Target, cell division protein ZapA from Cytophagia: MSQKLPCNIILGIQALALKVQPEEEFCVRKAAKLVNELVKYYEKKTNQTDPGTVMAMVALDLAMCGIKFDNELDEHLHQTQTKNSELLELINSFSN

Starting antibody Fv: VH: QVQLLQSGAELVRPGSSVKISCKASGYDFDDYAMHWVKQRPGQGLEWIGQIKPYIGNAHYNGNFRDKATLTADKSSSTAYMHLSSLTSEDSAVYFCARMAYDEPYLDYWGQGTLVTVSA VL: DIQMTQSPASLSVSVGETVTITCRASENINEILIWYQQKQGKSPQLLVYAASILADGVPSRFSGSGSGTQYSLKINSLQSEDFGSYYCQHYANGDITFGAGTKLEIK

Structure prediction before any mutation:
């Protein structure tokens, strides 16, 4: 059983002191980088530097991305199921 | 290679002002906050403030809010610190230092700029 | 405001000795604690971050430890290049706070 490692990150101006499994550290740091890139984006786009307001925008953006991704996955699954049903009906229309 | 190159030593009179430059190379200047640190002769390190070049927003130690003004020029990748109303207490070496990306430490430091205030 | 109390202020030691420098915070700082080394006439250099993680290229004779309000930097088997000043640092809400420093001198 691997020990958790200290992982100190900054999100906006807020420092977080985390303890993470070694296999999670890469993902945590990559997520922190994404959050901070969005913080910079929204600070520049809106000329807003209040940390709470900017982080709320970032949180909404990431939540919308997650919802849109989930919707796309559902649509792809539905299209695949529809094609399978159409193929099955075609096969059955030729059988005895 | 990351490098922070500061302007040369300054000898100035009380009541005047000085502007120190810190030219960054080897990285994207906009992506990292720049911090400034004071060190009086034989003394410890004292944090002055930081600036985010991409927005020009500066944040200061309260002790320096009426003393220091931080600016950045993205086109030349250069950070500046303006010190006003100089006294003998302002005689020190001043460092610029880059904040690490999303971690709470200063990973690269300039060579320091000596400011001497004498009558 | 968080206060960082560093001790000792100076220490006179010989090559080969083991030294411990301490940094005490006025409140829990959750291991958001950094150590720097500054050699005479030079800029500070990162030594330890997250209280216990050595920066790249730092010899294993250095170690950091601590939690809550009490932190230490230990140098085993001191080398001639280790003399200089050492500073702890904390970060909170955009602000940096340094300890007063420890000057490590050859005996």
């Amino acid at each position: 059983m691997s020990q958790k490692l200290p992982c100190n990150i900054i999100l906006g101006i807020q420092a977080l002191a985390l303890k993470v499994q070694p296999e999670e550290e890469f993902c945590v740091r990559k997520a922190a980088k994404l959050v901070n890139e969005l913080v910079k984006y929204y600070e520049k786009k809106t000329n807003q530097t209040d940390p709470g307001t900017v982080m709320a925008m970032v949180a909404l953006d990431l939540a919308m991305c997650g919802i849109k991704f989930d919707n796309e996955l559902d649509e792809h699954l539905h299209q695949t199921q529809t094609k399978n049903s159409e193929l099955l009906e075609l096969i059955n229309s030729f059988s005895n | 290679q990351v490098q922070l190159l500061q302007s040369g030593a300054e000898l100035v009179r009380p009541g005047s002002s000085v502007k120190i430059s810190c030219k960054a190379s080897g990285y994207d200047f906009d992506d990292y906050a720049m911090h400034w640190v004071k060190q009086r002769p034989g003394q410890g390190l004292e944090w002055i403030g930081q600036i985010k070049p991409y927005i020009g927003n500066a944040h200061y130690n309260g002790n320096f809010r009426d003393k220091a003004t931080l600016t950045a020029d993205k086109s030349s990748s250069t950070a500046y610190m303006h010190l006003s109303s100089l006294t003998s207490e302002d005689s020190a070496v001043y460092f610029c230092a880059r904040m690490a990306y999303d971690e709470p430490y200063l990973d690269y430091w300039g060579q320091g700029t000596l400011v001497t205030v004498s009558a | 405001d968080i206060q960082m109390t560093q001790s000792p202020a100076s220490l006179s030691v010989s090559v080969g000795e083991t030294v411990t420098i301490t940094c005490r915070a006025s409140e829990n700082i959750n291991e958001i604690l950094i150590w720097y080394q500054q050699k005479q006439g030079k800029s500070p250099q990162l030594l330890v971050y997250a209280a216990s993680i050595l920066a790249d290229g730092v010899p294993s004779r250095f170690s950091g430890s601590g939690s809550g309000t009490q932190y230490s930097l230990k140098i085993n088997s001191l080398q001639s290049e280790d003399f200089g000043s050492y500073y702890c640092q904390h970060y909170a809400n955009g602000d940096i706070t340094f300890g007063a420093g420890t000057k490590l001198e050859i005996k």

The site spans a helical face of ZapA, from R29 to K44, and strand and loop residues from P6 to K19. On the helix, VH D31, K52 and E103 form salt bridges with K40, E43 and R29, while VH Y54 and Y101 supply aromatic packing. CDR-H3 and VL share the strands. Numbering is sequential along each chain; binder residues are marked VH or VL, and unmarked residues belong to the target. Every structure and binding outcome here is computed, and none is measured.

The VH Y54L mutant is predicted to bind more weakly than the starting design. The CDR-H2 tyrosine lies against K40, E43 and K44 and hydrogen-bonds to E43. Leucine keeps the two lysines but loses E43, plausibly because it is shorter and has no hydroxyl. Elsewhere, VL N93 and G94 gain hydrogen bonds to Q14 and I13, while VH P104 loses its packing on N8 and VL Y91 its packing on I10.

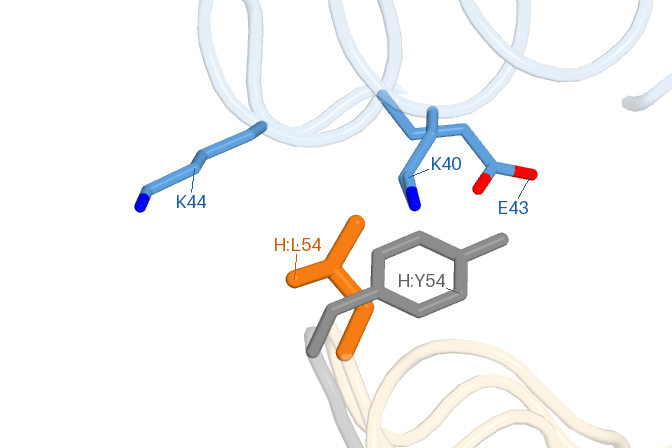
VH Y54L beside K40, E43 and K44, with the old side chain in gray, the new one in orange and target residues in blue. In every panel, a dashed line is a polar contact in that particular model; the text goes by what most predictions agree on, which may be fewer bonds.

By the model's reckoning, VH D102H binds about as well as the best design so far. This CDR-H3 position hydrogen-bonds to I10 backbone to backbone, a link that survives the change of side chain. Histidine adds packing against K33 and N36 and a hydrogen bond to N36, with no clear benefit. The aspartate stays.

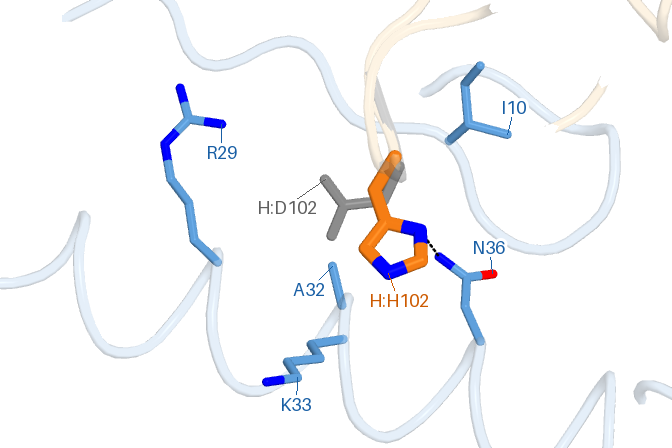
VH D102H with I10, R29, A32, K33 and N36.

For VH Y54E + VH P104T, the computed outcome is strongly negative, and the model cannot settle on a bound arrangement. Glutamate would put a negative charge near E43, where tyrosine offered a hydrogen bond. Threonine removes a proline that rests on N8 and I10 and may stiffen CDR-H3. Either could be responsible.

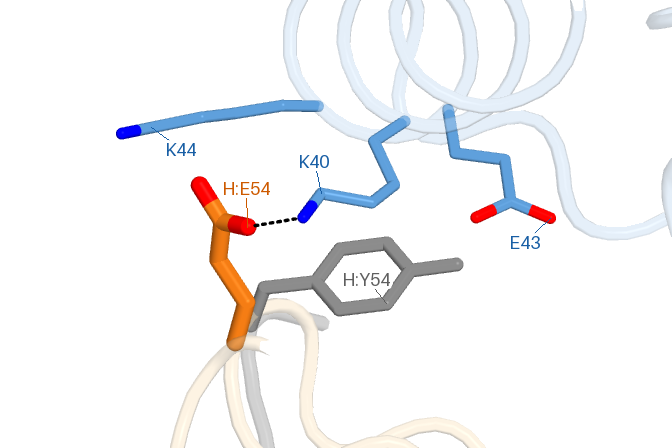
VH Y54E near K40, E43 and K44.

With VH E103Y + VL A50H, the prediction is much weaker binding. No reliable complex emerges, so only the old contacts offer clues. VH E103 pairs with R29, and the small VL A50 in CDR-L2 just grazes P6 and N8. Both replacements bring in rings, so crowding is possible, though it cannot be assigned to either position.

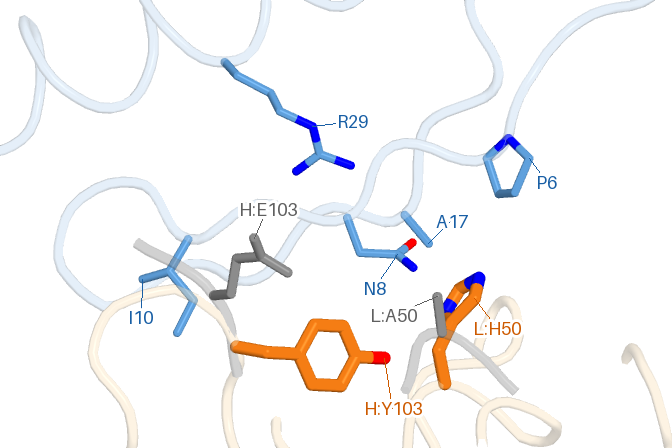
VL A50H and VH E103Y with P6, N8, I10, A17 and R29.

VH D31L + VH Y54I sharply impairs predicted binding, and the Fv has no dependable placement on the target. The pair removes the CDR-H1 salt bridge to K40 and the hydroxyl that meets E43. Two aliphatic side chains may be a poor match for this highly charged stretch of helix.

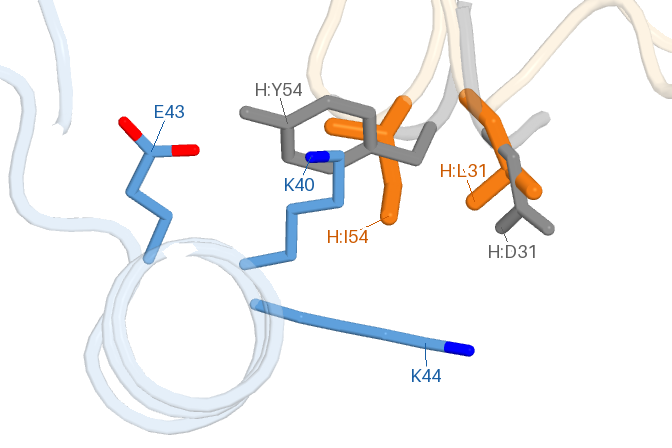
VH Y54I and VH D31L near K40, E43 and K44.

Set against the best design so far, VH D102N + VH E103Q is predicted to be equivalent. Asparagine keeps the backbone bond to I10 and adds packing and a hydrogen bond at N36. Glutamine gives up the R29 salt bridge and only brushes N8, I10 and R29. Either these two charges matter little or the gains and losses cancel. Neither substitution is kept.

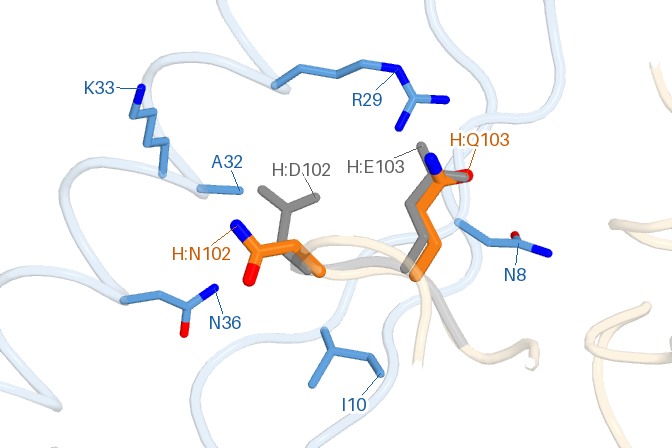
VH D102N and VH E103Q with N8, I10, R29, A32, K33 and N36.

The model makes VL G94W a weaker binder than the best design so far. Glycine in CDR-L3 makes only glancing contact with I13, whereas tryptophan packs against it, so the contacts alone do not explain the loss. The loop may need glycine's backbone freedom, or may lack room for an indole.

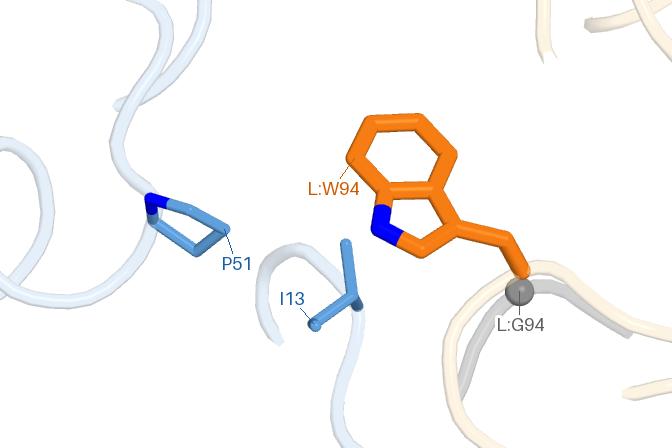
VL G94W with I13 and P51.

The computed result for VH Y54F + VL Y91W is a large loss of binding, with no trustworthy docking. Both positions stay aromatic, but both lose a hydroxyl. VH Y54 hydrogen-bonds to E43, and VL Y91 in CDR-L3 hydrogen-bonds to the I13 backbone while sitting on I10 and A15. A ring alone seems insufficient at one or both positions, and tryptophan may also be too bulky.

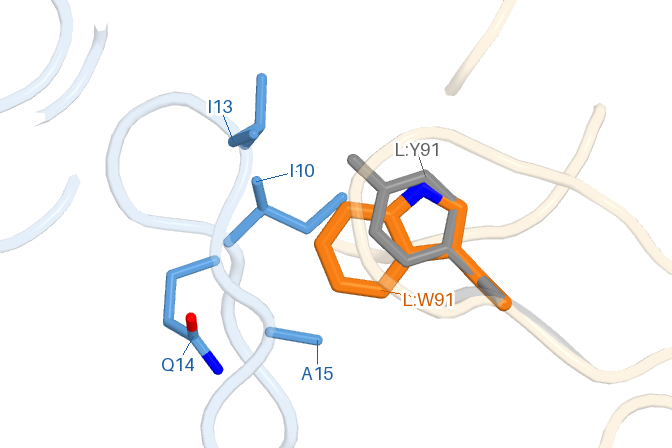
VL Y91W, laid onto the earlier design's pose, with I10, I13, Q14 and A15.

For VH I55N + VL N30Q, predicted binding is essentially unchanged. The CDR-H2 isoleucine skims E43, K44, N47 and T49, and asparagine turns this into a hydrogen bond to E43. In CDR-L1, glutamine stays as marginal to A17 as asparagine was. Another partner for E43, already served by VH K52 and Y54, may add little. The pair is not retained.

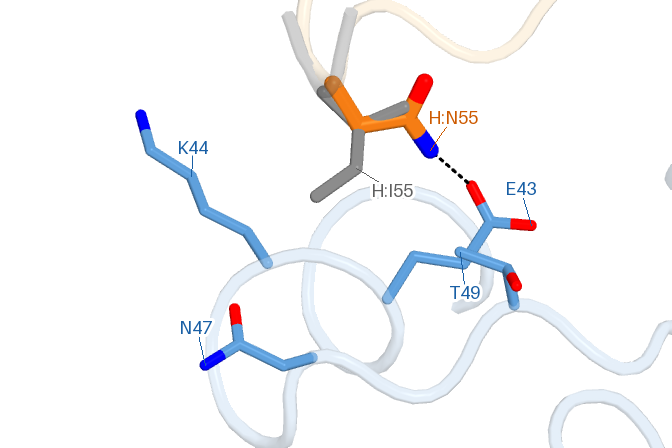
VH I55N with E43, K44, N47 and T49.

VL N93D does not appreciably move predicted binding. Asparagine at this CDR-L3 position has faint contact with I13 and Q14, and aspartate has faint contact with I13 alone. The new charge finds no partner, and there is little to lose, which fits the flat result. The starting design remains the best so far.

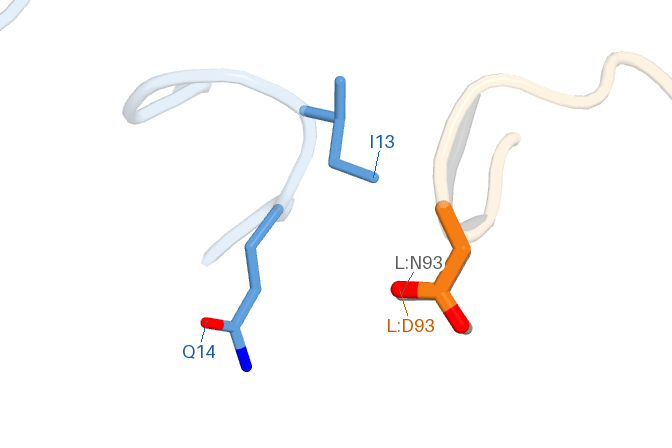
VL N93D beside I13 and Q14.

The VH Y101N + VL Y91N mutant is judged far worse in the prediction, which yields no credible complex. VH Y101 in CDR-H3 leans on K33 in the helix, and VL Y91 covers I10 and A15 on the strands. Asparagine can hydrogen-bond but has neither the reach nor the flat surface of tyrosine, so both parts of the site probably lose packing at once.

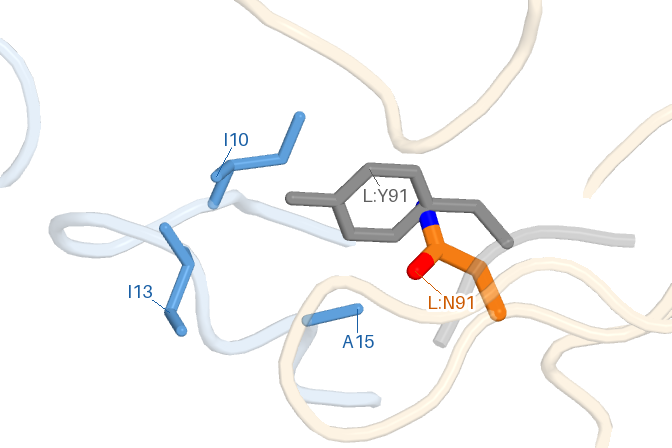
VL Y91N near I10, I13 and A15.

By the model's estimate, VH D31W + VH Y54I binds more weakly than the best design so far. Tryptophan trades the K40 salt bridge for packing on E37 and K40. Isoleucine, like leucine earlier, holds K40 and K44 but loses E43. The drop is smaller than with VH D31L + VH Y54I, suggesting that tryptophan's broad face suits position 31 better than leucine does in this background.

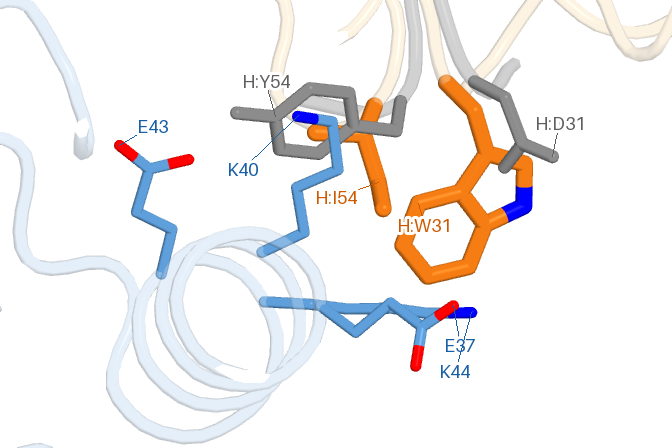
VH Y54I and VH D31W with E37, K40, E43 and K44.

Computed binding for VH D31R + VH Y32F is about level with the best design so far. Arginine switches the salt bridge from K40 to E37, and neither ring at VH position 32 has a lasting target contact. VH Y101 gains a hydrogen bond to E37, but VH Y54 loses its packing on K44 and VH K74 comes close to that like-charged residue. With both charges on offer, the helix apparently accepts either sign at position 31. The pair is set aside.

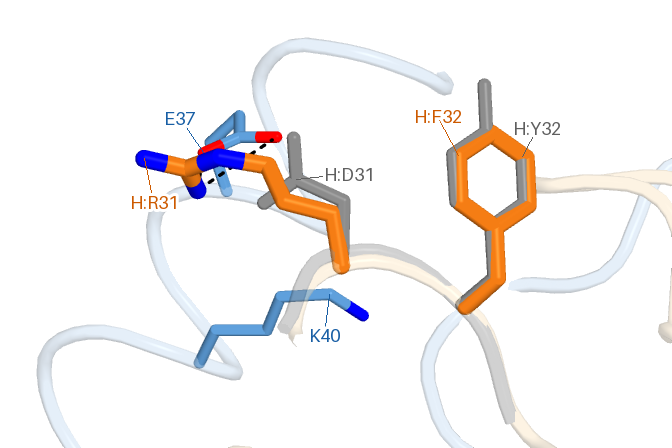
VH D31R and VH Y32F with E37 and K40.

With VL E31G + VL N93Y, the prediction is improved binding. Glycine in CDR-L1 gives up a salt bridge to K19 but keeps the backbone hydrogen bond to N8. Tyrosine packs against I13, which asparagine hardly reached. Covering that hydrophobic side chain is a plausible source of the gain, although the two substitutions are not tested separately. Both are carried forward.

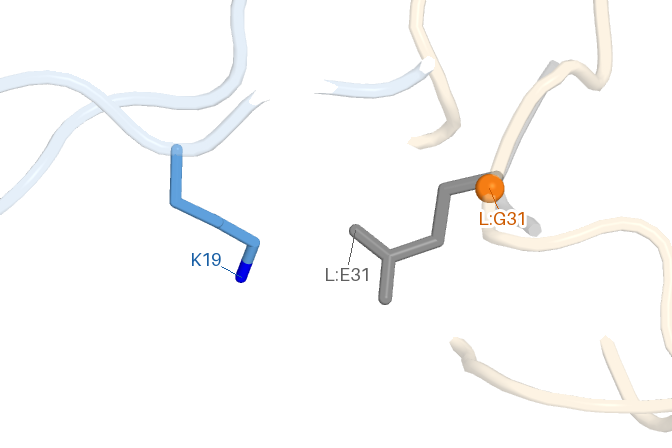
VL E31G near K19.

VH E103L, added to this new design, strengthens predicted binding. The R29 salt bridge disappears, and leucine only grazes N8, I10 and R29, so direct contacts explain little. The interface seems to resettle: VH D30 and Y101 gain backbone hydrogen bonds to K40 and N36, VH Y101 leaves K33, VH P104 leaves N8, and VH D31 approaches the like-charged E37. Leucine may be easier than glutamate to shield from water near I10. It joins the best design so far.

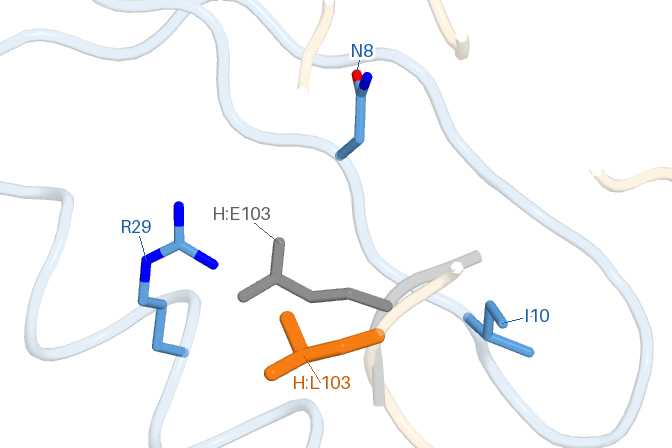
VH E103L with N8, I10 and R29.

Compared with the best design so far, VH Y101F is predicted to bind far more weakly. Phenylalanine keeps both the packing and the backbone bond at N36 and extends to K33 and E37. VH D102, VH L103 and VL A50 also gain packing, while VH D30 loses its bond to K40 and VH D31 moves away from E37. These changes do not account for so large a drop. Only the hydroxyl is removed, so it evidently matters, perhaps by keeping the ring compatible with its charged surroundings.

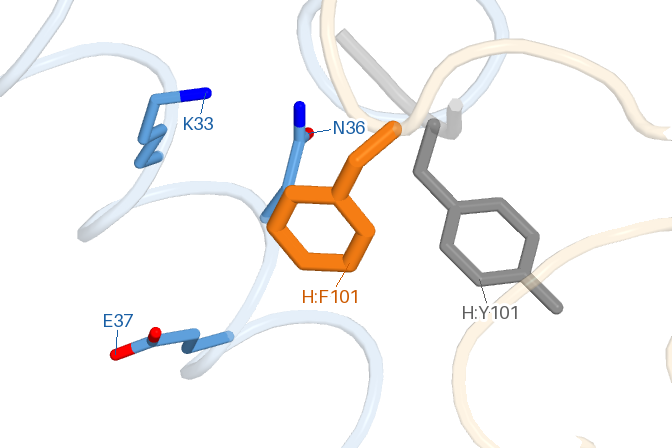
VH Y101F with K33, N36 and E37.

The model rates VH M99R + VL N30E a stronger binder than the best design so far. Methionine in CDR-H3 has no persistent target contact, and arginine just reaches I10. Glutamate, like the asparagine it replaces, sits at the fringe of A17. The backbone hydrogen bonds from VH Y101 to N36 and from VL G31 to N8 are lost, so the contacts leave the gain unexplained. Loop shape or longer-range electrostatics could contribute. Both substitutions are kept.

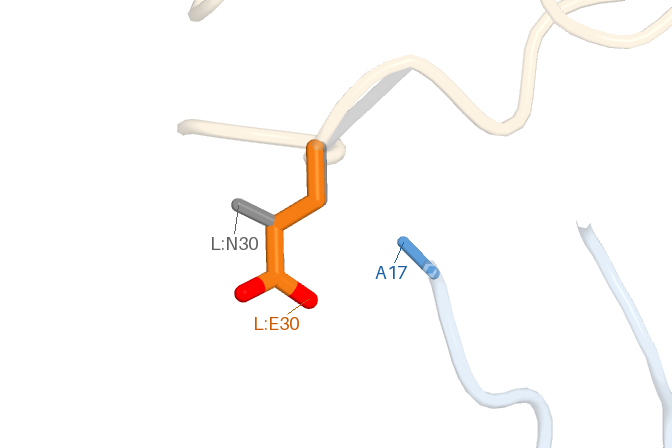
VL N30E beside A17.

For VH D30S + VH L103T, the computed effect on binding is negative. Serine in CDR-H1 preserves the backbone hydrogen bond to K40 but removes a negative charge near that lysine. Threonine, shorter and more polar than leucine, keeps a slight contact with I10 and none with N8 or R29. Either change could carry the cost, and neither is adopted.

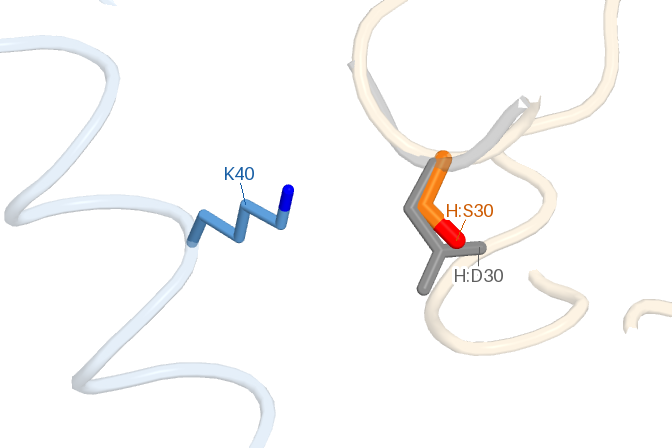
VH D30S near K40.

The overall best design carries VH M99R + VH E103L + VL N30E + VL E31G + VL N93Y. It is predicted to bind far better than the starting Fv, with a confidently modelled interface.

Final Fv: VH: QVQLLQSGAELVRPGSSVKISCKASGYDFDDYAMHWVKQRPGQGLEWIGQIKPYIGNAHYNGNFRDKATLTADKSSSTAYMHLSSLTSEDSAVYFCARRAYDLPYLDYWGQGTLVTVSA VL: DIQMTQSPASLSVSVGETVTITCRASENIEGILIWYQQKQGKSPQLLVYAASILADGVPSRFSGSGSGTQYSLKINSLQSEDFGSYYCQHYAYGDITFGAGTKLEIK

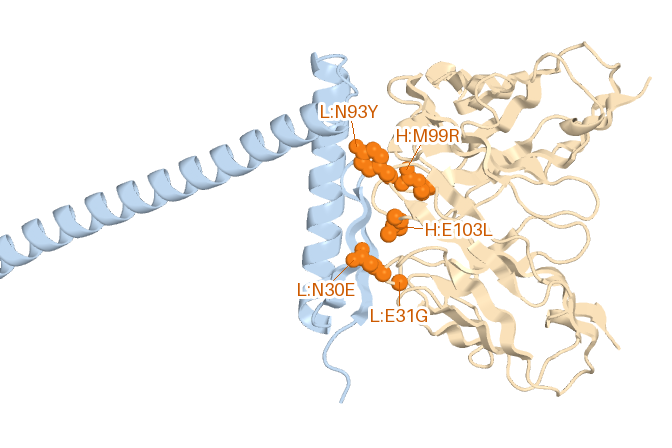
The whole final complex, with the target in pale blue, the binder in pale orange and side chains that differ from the start as orange spheres.

On the ZapA helix, the predictions favor tyrosines flanked by charged residues. VH Y54 packs along K40, E43 and K44 and hydrogen-bonds to E43, and every mutant replacing it fares worse. VH Y101 rests on N36, where even phenylalanine is strongly disfavored. Around them, VH K52 pairs with E43, VH D31 with K40 and VH D102 with K33, although positions 31 and 102 tolerate some other charged or polar side chains.

On the strands and their loop, the predictions favor hydrophobic cover together with hydrogen bonds to the target backbone. VH D102 bonds to the I10 backbone, VH P104 packs on I10, VL I32 on N8 and A17, and VL I53 on P6. VL Y91 spans I10 and A15 and bonds to the I13 backbone, while VL Y93 covers the I13 side chain. Leucine is preferred to glutamate at VH 103, and the salt bridges to R29 and K19 appear dispensable. VH R99 and VL E30 are favored as a pair, for reasons that remain unclear.

The predictions argue against replacing the tyrosines at VH 54 and VH 101, against tryptophan at VL 94 and, on the evidence of paired substitutions only, against changing VL Y91. They also give no reason to add contacts for their own sake, since several mutants gain packing or hydrogen bonds with no improvement in computed binding.